The target is a bacterial 4Fe-4S dicluster domain-containing protein.

Target sequence: MKGKIIINKDLCKGCGFCITACPRELIVFDRAVNAMAIHPAAQSDTGKCNGCGLCAIVCPDIAIEVWREAKQMHGSTGSPSRAKSRGNYGTKKS

Starting binder sequence: PKYESAREAYNGLLRAETFDDLREVVRSLYELISSGRIKASRRFREVVYIIYRAANYLIDFSDDLIDAIKEVLLEFIAEVLEAEASQ

This is the structural model for those sequences.
Amino acid sequence: MKGKIIINKDLCKGCGFCITACPRELIVFDRAVNAMAIHPAAQSDTGKCNGCGLCAIVCPDIAIEVWREAKQMHGSTGSPSRAKSRGNYGTKKS
Amino acid sequence: PKYESAREAYNGLLRAETFDDLREVVRSLYELISSGRIKASRRFREVVYIIYRAANYLIDFSDDLIDAIKEVLLEFIAEVLEAEASQ
Repeated sequence: MKGKIIINKDLCKGCGFCITACPRELIVFDRAVNAMAIHPAAQSDTGKCNGCGLCAIVCPDIAIEVWREAKQMHGSTGSPSRAKSRGNYGTKKS
Repeated sequence: PKYESAREAYNGLLRAETFDDLREVVRSLYELISSGRIKASRRFREVVYIIYRAANYLIDFSDDLIDAIKEVLLEFIAEVLEAEASQ
């Protein structure tokens, strides 16, 4: 498994932008509601995510953290790379 | 655009190592798709648009993010190349 996402369901306002952004169609609305009575986004299939971060890039609620497995160097078990993003997967210009 | 076909974009993407390299490929893909010079699925167009906007606004992507985006884009471009070869 190359990547995964963690969605803070209590920050998510259910806009659906991440669902349309996922190139592998891995995000759905959760059947359960959050504290705001909204069906938040949830990852439906953890096996196919590669950690591309497009979902976090488009999230207006800064609700999505993206994880990608680090390259293995010489037989070690690398820690997953973390793009610690609260809706912005990258460094802001200036 | 720097890359004028799906084949050129694919090869350029394979060689891309930096955020600036990725930005050049994505800019070319955006222009090729917008002009109709390549036929892209709705999902591919949406992905290119998201990255194009982010690359114009953000300073950098981590190496791991660059690699993950390359994987996604290579898969989409390969589908275009397969379709072109079938014509």

Every structure and outcome here is a computed prediction, and none has been tested in the laboratory.

## Val72 to Asn

The starting binder is the first working design, and its Val72, in helix 4, rests against the target's Pro23. Which way does Val72 to Asn move predicted affinity?

Neither way, so the working design stays. Asn keeps the Pro23 contact and hydrogen-bonds to the target's Arg24 and Asn50, while the binder's Val47 loses the target's Leu54. The new bonds may only repay the cost of taking an amide out of water.

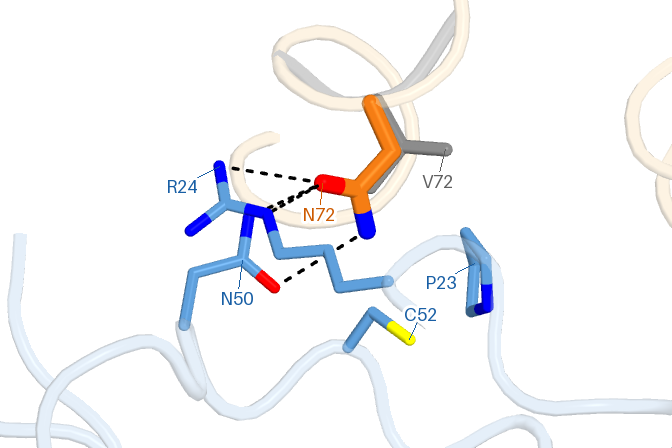
Val72 to Asn beside the target's Pro23, Arg24 and Asn50, with the old side chain gray, the new one orange and target residues blue. Only one of the repeated predictions is pictured each time, with dashes for its possible hydrogen bonds; the text counts only contacts that most of the models share.

## Ile69 to Thr

The binder's Ile69, in helix 4, only grazes the target's Cys52. Should Ile69 to Thr be avoided?

Yes, predicted binding drops, and the edit is discarded. Thr grazes Cys52 too, so the contacts do not explain the loss. Perhaps the larger, nonpolar Ile supports the binder's own fold.

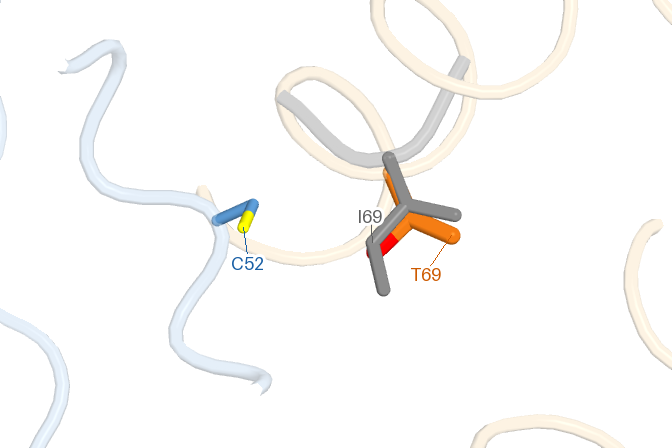
Ile69 to Thr near the target's Cys52.

## Ala68 to Thr

In helix 4, the binder's Ala68 sits against the target's Cys52 and Arg68, with a backbone hydrogen bond to its Asn50. How does Ala68 to Thr affect binding?

Predicted binding is severely impaired, and Ala stays. Thr keeps the backbone bond and presses on the target's Met1, Asn50, Gly51 and Cys52. However, the target's Arg68 loses its hydrogen bond with the binder's Asp64 and its salt bridge with the binder's Glu71, which pairs with the target's Arg24 instead. A branched side chain probably crowds this spot and disturbs the surrounding polar links.

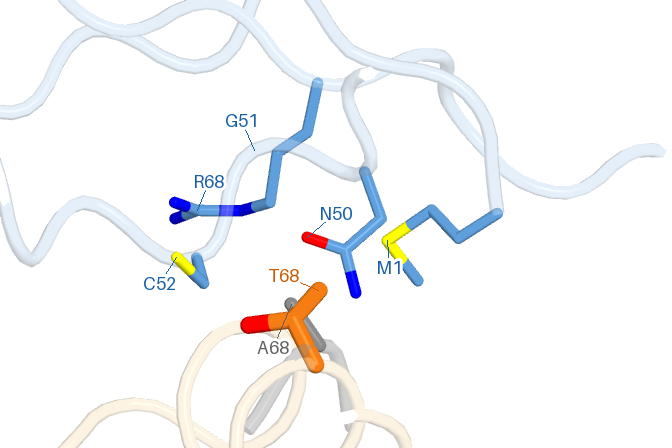
Ala68 to Thr among the target's Met1, Asn50, Gly51, Cys52 and Arg68.

## Leu65 to Ile

The binder's Leu65, also in helix 4, lies against the target's Cys52 and Tyr89. What is the verdict on Leu65 to Ile?

Indifferent: no real change is predicted, and Leu stays. Ile holds Tyr89 but gives up Cys52, while the binder's Phe61 picks up contact with Tyr89. The loss and gain may roughly cancel.

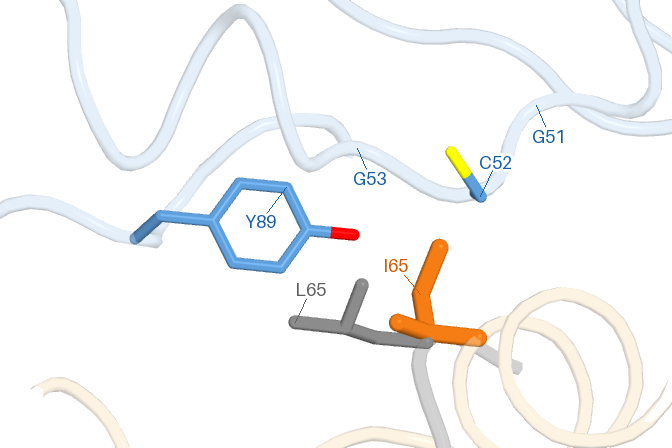
Leu65 to Ile near the target's Cys52 and Tyr89.

## Glu75 to Lys

Glu75, in the binder's helix 4, forms a salt bridge with the target's Arg24. In which direction does Glu75 to Lys shift affinity?

Sharply downward in the prediction, so Glu is retained. Lys only brushes the target's Glu25, and the binder settles into a different position, where its Arg43 no longer lies against the target's Pro23 and Glu25. Reversing the charge likely turns attraction to Arg24 into repulsion.

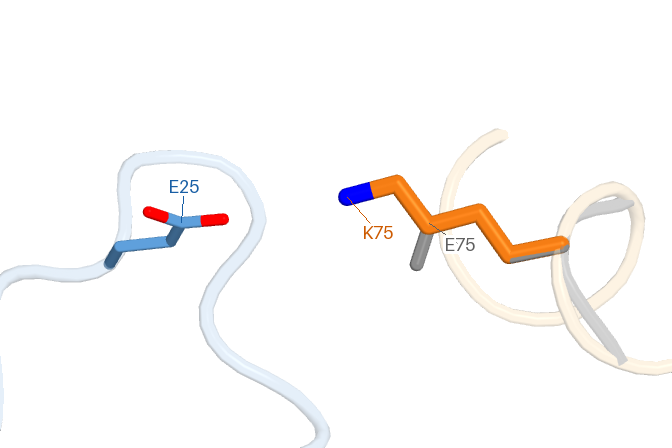
Glu75 to Lys near the target's Glu25, with the old binder superimposed on the new pose.

## Tyr57 to Lys

The binder's Tyr57, in helix 3, makes only glancing contact with the target's Lys93. Is Tyr57 to Lys an edit to avoid?

Not necessarily: it is predicted to be neutral, though it is not adopted. Lys finds no lasting partner, and the binder's Asp64 loses its backbone hydrogen bond to the target's Arg68. The aromatic ring apparently contributes little.

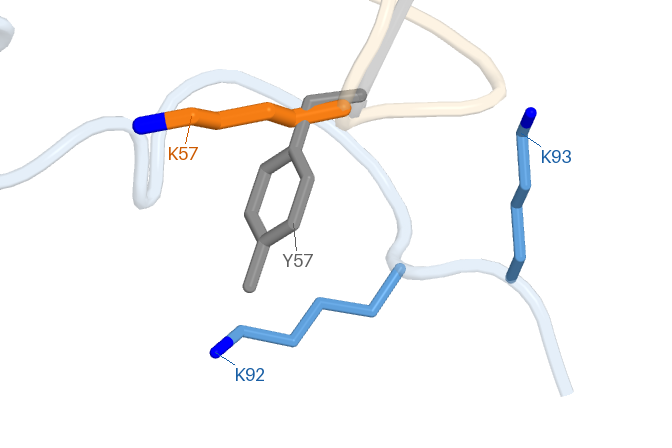
Tyr57 to Lys near the target's Lys92 and Lys93.

## Ala68 to Gly

The binder's Ala68 touches the target's Cys52 and Arg68 and bonds through its backbone to the target's Asn50. What does Ala68 to Gly do to binding?

It impairs predicted binding and is set aside. The backbone bond survives, but both packing contacts disappear, and the binder's Leu65 also loses Cys52. Gly tends to loosen helices as well. With Thr also worse, a methyl group seems to be the size that fits.

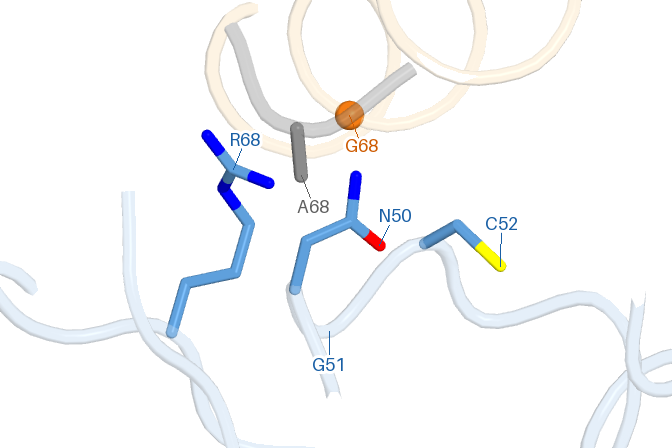
Ala68 to Gly beside the target's Asn50, Cys52 and Arg68.

## Ile59 to Val

Ile59, in the loop between the binder's helices 3 and 4, leans on the target's Lys93. What is the verdict on Ile59 to Val?

Indifferent: modelled binding is much the same, and Ile stays. Val meets the target's Thr91 and Lys92 instead, and the binder's Leu58 gains contact with the target's Tyr89. This end of the target may be flexible enough to accommodate either side chain.

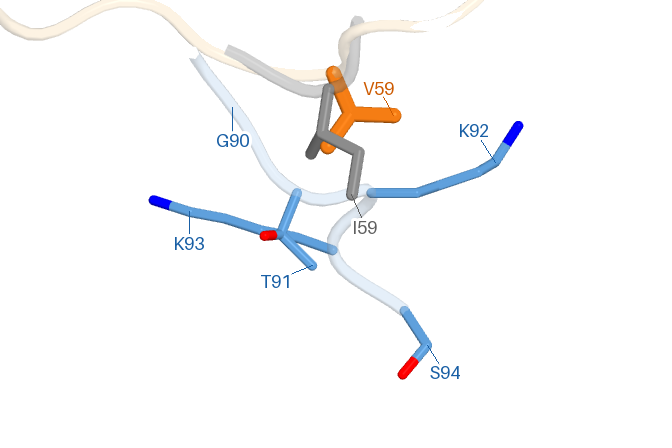
Ile59 to Val beside the target's Thr91, Lys92 and Lys93.

## Tyr57 to Glu

The binder's Tyr57 just skims the target's Lys93. Which way does Tyr57 to Glu move affinity?

Neither way, by prediction, and the working design is unchanged. Glu could in principle pair with a lysine, but it forms no persistent contact. Since neither charge makes a difference, this position probably lies outside the useful interface.

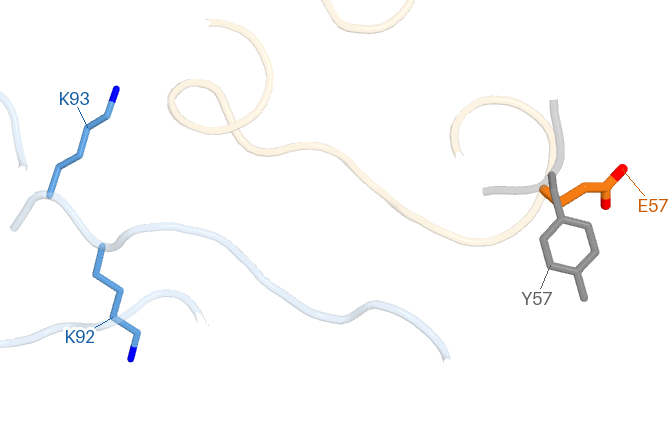
Tyr57 to Glu near the target's Lys92 and Lys93.

## Val47 to Leu

In helix 3, the binder's Val47 nestles against the target's Pro23 and Leu54. Should Val47 to Leu be avoided?

Yes, binding is expected to weaken, so Val stays. Leu touches the same residues, but the binder's Phe76 loses Pro23. The longer side chain may displace its neighbour from a patch that is already full.

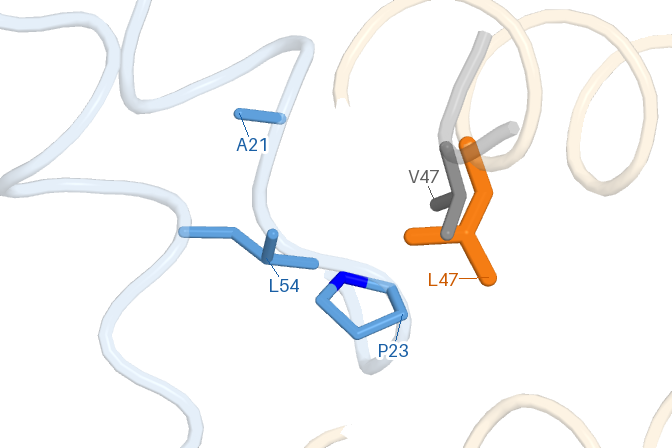
Val47 to Leu beside the target's Pro23 and Leu54.

## Arg43 to Lys

The binder's Arg43, in helix 3, hydrogen-bonds to the backbone of the target's Thr20, lies along its Pro23 and Glu25, and forms a salt bridge with Glu25. How does Arg43 to Lys affect binding?

Predicted binding improves, and this variant becomes the working design. Lys loses the salt bridge but keeps the packing, and it bonds to the backbone of both Thr20 and the target's Cys22. Its compact ammonium tip probably fits among those backbone oxygens better than the broad, flat tip of Arg.

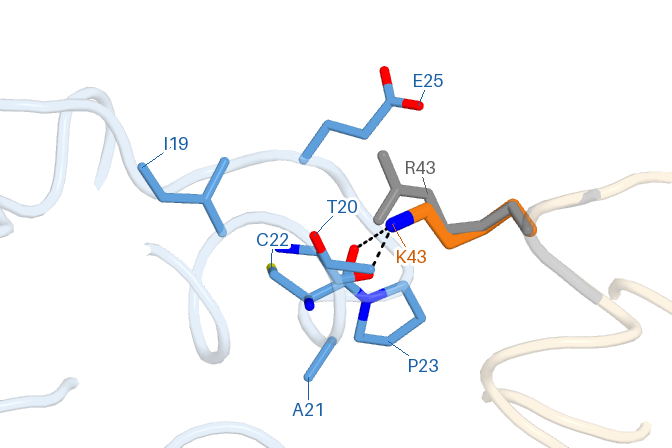
Arg43 to Lys beside the target's Thr20, Cys22, Pro23 and Glu25.

## Leu65 to Met

The binder's Leu65 contacts the target's Cys52 and Tyr89. What is the verdict on Leu65 to Met?

Favorable: binding is predicted to strengthen, and Met65 joins Lys43 in the working design. The binder shifts, and Met trades Cys52 for the target's Gly53 and Ile57 while keeping Tyr89. The binder's Val47 loses the target's Leu54. A flexible, unbranched side chain seems to reach surface that Leu and Ile cannot.

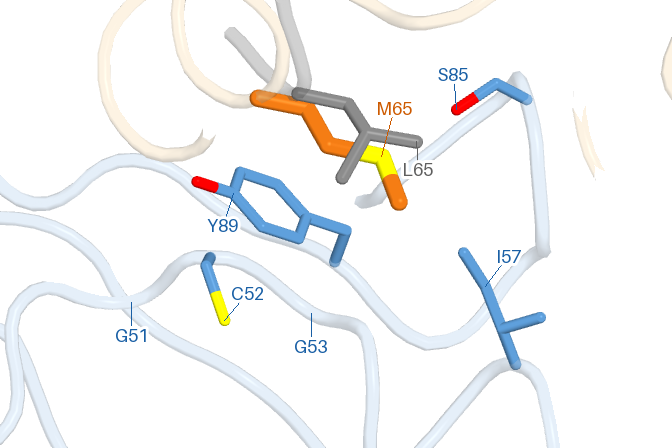
Leu65 to Met among the target's Cys52, Gly53, Ile57 and Tyr89.

## Phe76 to Met

Phe76, in the binder's helix 4, rests on the target's Pro23. In which direction does Phe76 to Met shift affinity?

Neither: computed affinity holds roughly level, and Phe stays. Met hardly reaches Pro23, and the binder's Lys43 also loses that contact, while its Val72 gains one with the target's Arg24. The ring appears dispensable, perhaps because other side chains still cover the proline.

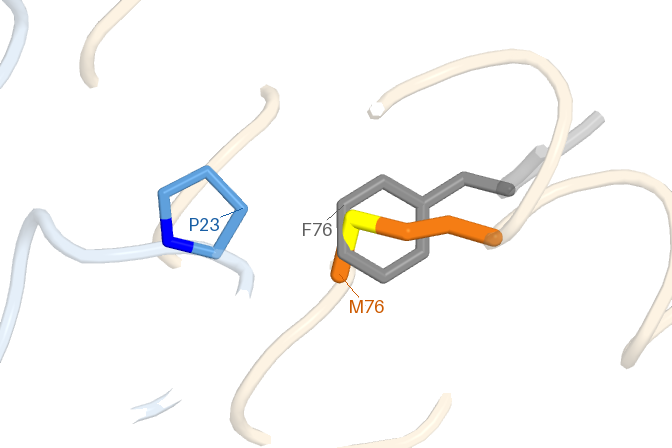
Phe76 to Met near the target's Pro23.

## Val72 to Ile

The binder's Val72 also sits against the target's Pro23. Is Val72 to Ile an edit to avoid?

Not necessarily: the prediction is neutral, and Val is kept. Ile retains Pro23 and extends to the target's Arg24 and Asn50. As with Asn, reaching these polar residues brings no clear gain, which suggests that the position is tolerant.

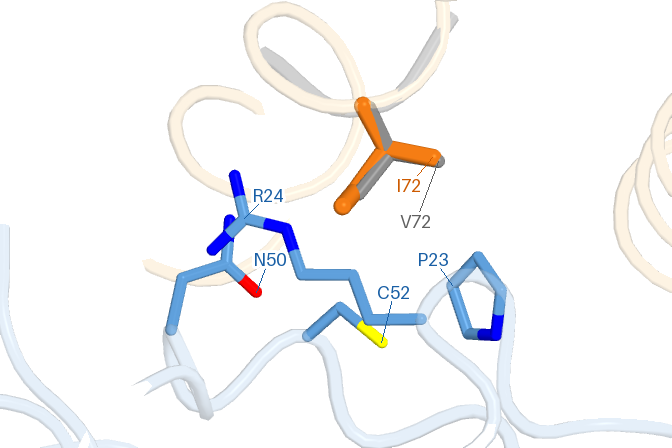
Val72 to Ile beside the target's Pro23, Arg24 and Asn50.

## Asp67 to Asn

In the working design, Asp67 of helix 4 has only marginal contact with the target's Arg68. What does Asp67 to Asn do to binding?

Modelled binding is impaired, so Asp stays. Asn is just as marginal, leaving no explanation in the contacts. The negative charge may help at a distance, since the target carries Arg68 and Lys71 in this region.

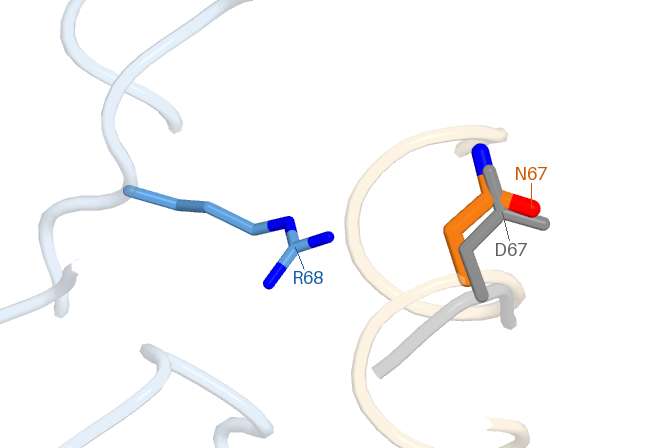
Asp67 to Asn near the target's Arg68.

## Phe61 to His

Phe61, in the binder's loop before helix 4, lies against the target's Ile57 in the working design. What is the verdict on Phe61 to His?

Unfavorable: weaker binding is predicted, and the edit is dropped. His makes no stable contact with the target. The binder's Ala54 loses Ile57, and its Asp64 and Ala68 lose their hold on the target's Arg68. A smaller, more polar ring is probably a poor partner for Ile57.

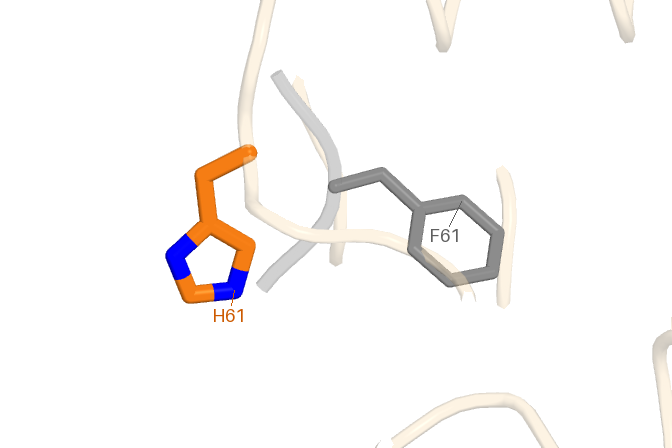
Phe61 to His, with the old binder superimposed on the new pose and no target residue near enough to draw.

## Met65 to Phe

The binder's Met65 stretches across the target's Gly53, Ile57 and Tyr89. Which way does Met65 to Phe move affinity?

Downward, according to the prediction, so Met remains. The binder repositions, and Phe meets the target's Gly51 and Val66 instead. The binder's Val47 regains the target's Leu54, but its Ala54 loses Ile57. A rigid ring likely cannot follow the path that Met takes.

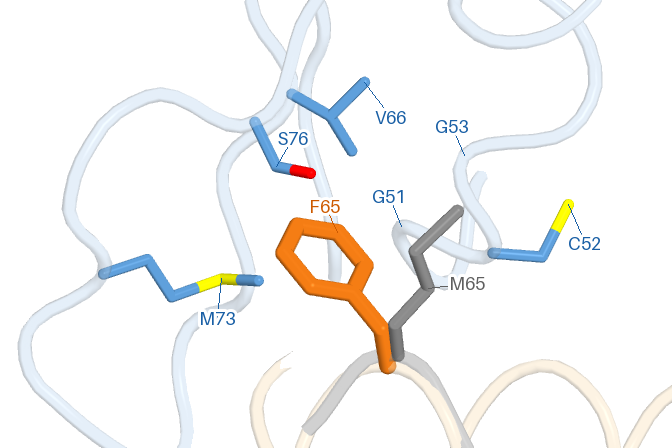
Met65 to Phe near the target's Gly51, Gly53 and Val66, with the old binder superimposed on the new pose.

## Phe61 to Tyr

The ring of the binder's Phe61 rests on the target's Ile57. Should Phe61 to Tyr be avoided?

Yes, predicted binding falls, and Phe is kept. Tyr scarcely reaches Ile57, and the binder's Ala54 and Met65 both lose contact with it. As with His, added polarity seems to unsettle this nonpolar cluster.

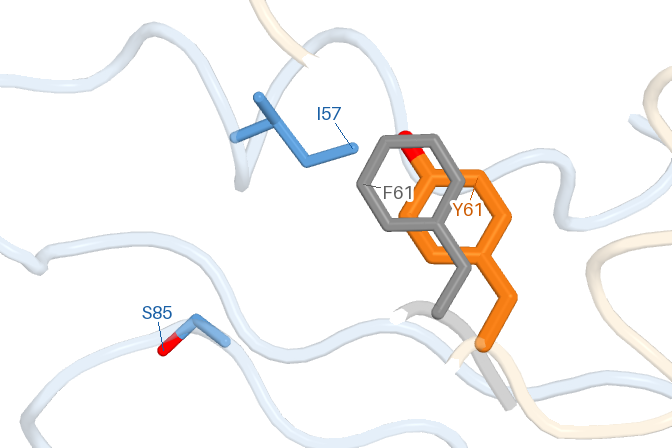
Phe61 to Tyr near the target's Ile57 and Ser85.

## What this target wants

The best design carries Arg43 to Lys and Leu65 to Met. It is predicted to bind far better than the starting binder, and its interface is modelled with confidence.

Final binder sequence: PKYESAREAYNGLLRAETFDDLREVVRSLYELISSGRIKASRKFREVVYIIYRAANYLIDFSDDMIDAIKEVLLEFIAEVLEAEASQ

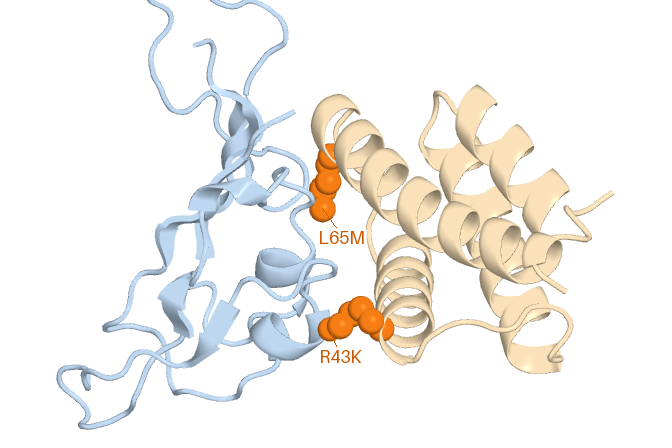
The final complex, with the target pale blue, the binder pale orange and the changed side chains, Lys43 and Met65, as orange spheres.

The predictions favor nonpolar contact around the target's Pro23 and Ile57. At Pro23, the binder's Val47 does better than Leu, while position 72 tolerates Val, Ile or Asn and position 76 tolerates Phe or Met. At Ile57, the preferred partners are Phe61 and a flexible Met65, joined by the binder's Ala54 and Leu58. The binder's Ile50 and Ile51, never edited, cover the target's Ala21, Val58 and Leu54. Binder position 68, close against the target's Cys52, does best with Ala.

Among polar residues, the predictions favor Lys43 for bonding to the backbone of the target's Thr20 and Cys22, and acidic side chains on helix 4. Glu75 pairs with the target's Arg24, Glu71 pairs with its Arg68, and Asp67 is worth keeping despite its faint contact.

The binder edits most strongly disfavored are a positive charge at 75 and the bulkier Thr at 68. The predictions also argue against Gly68, Leu47, Phe65, Asn67, Thr69 and a polar ring at 61, while the edits at binder positions 57 and 59 make little difference.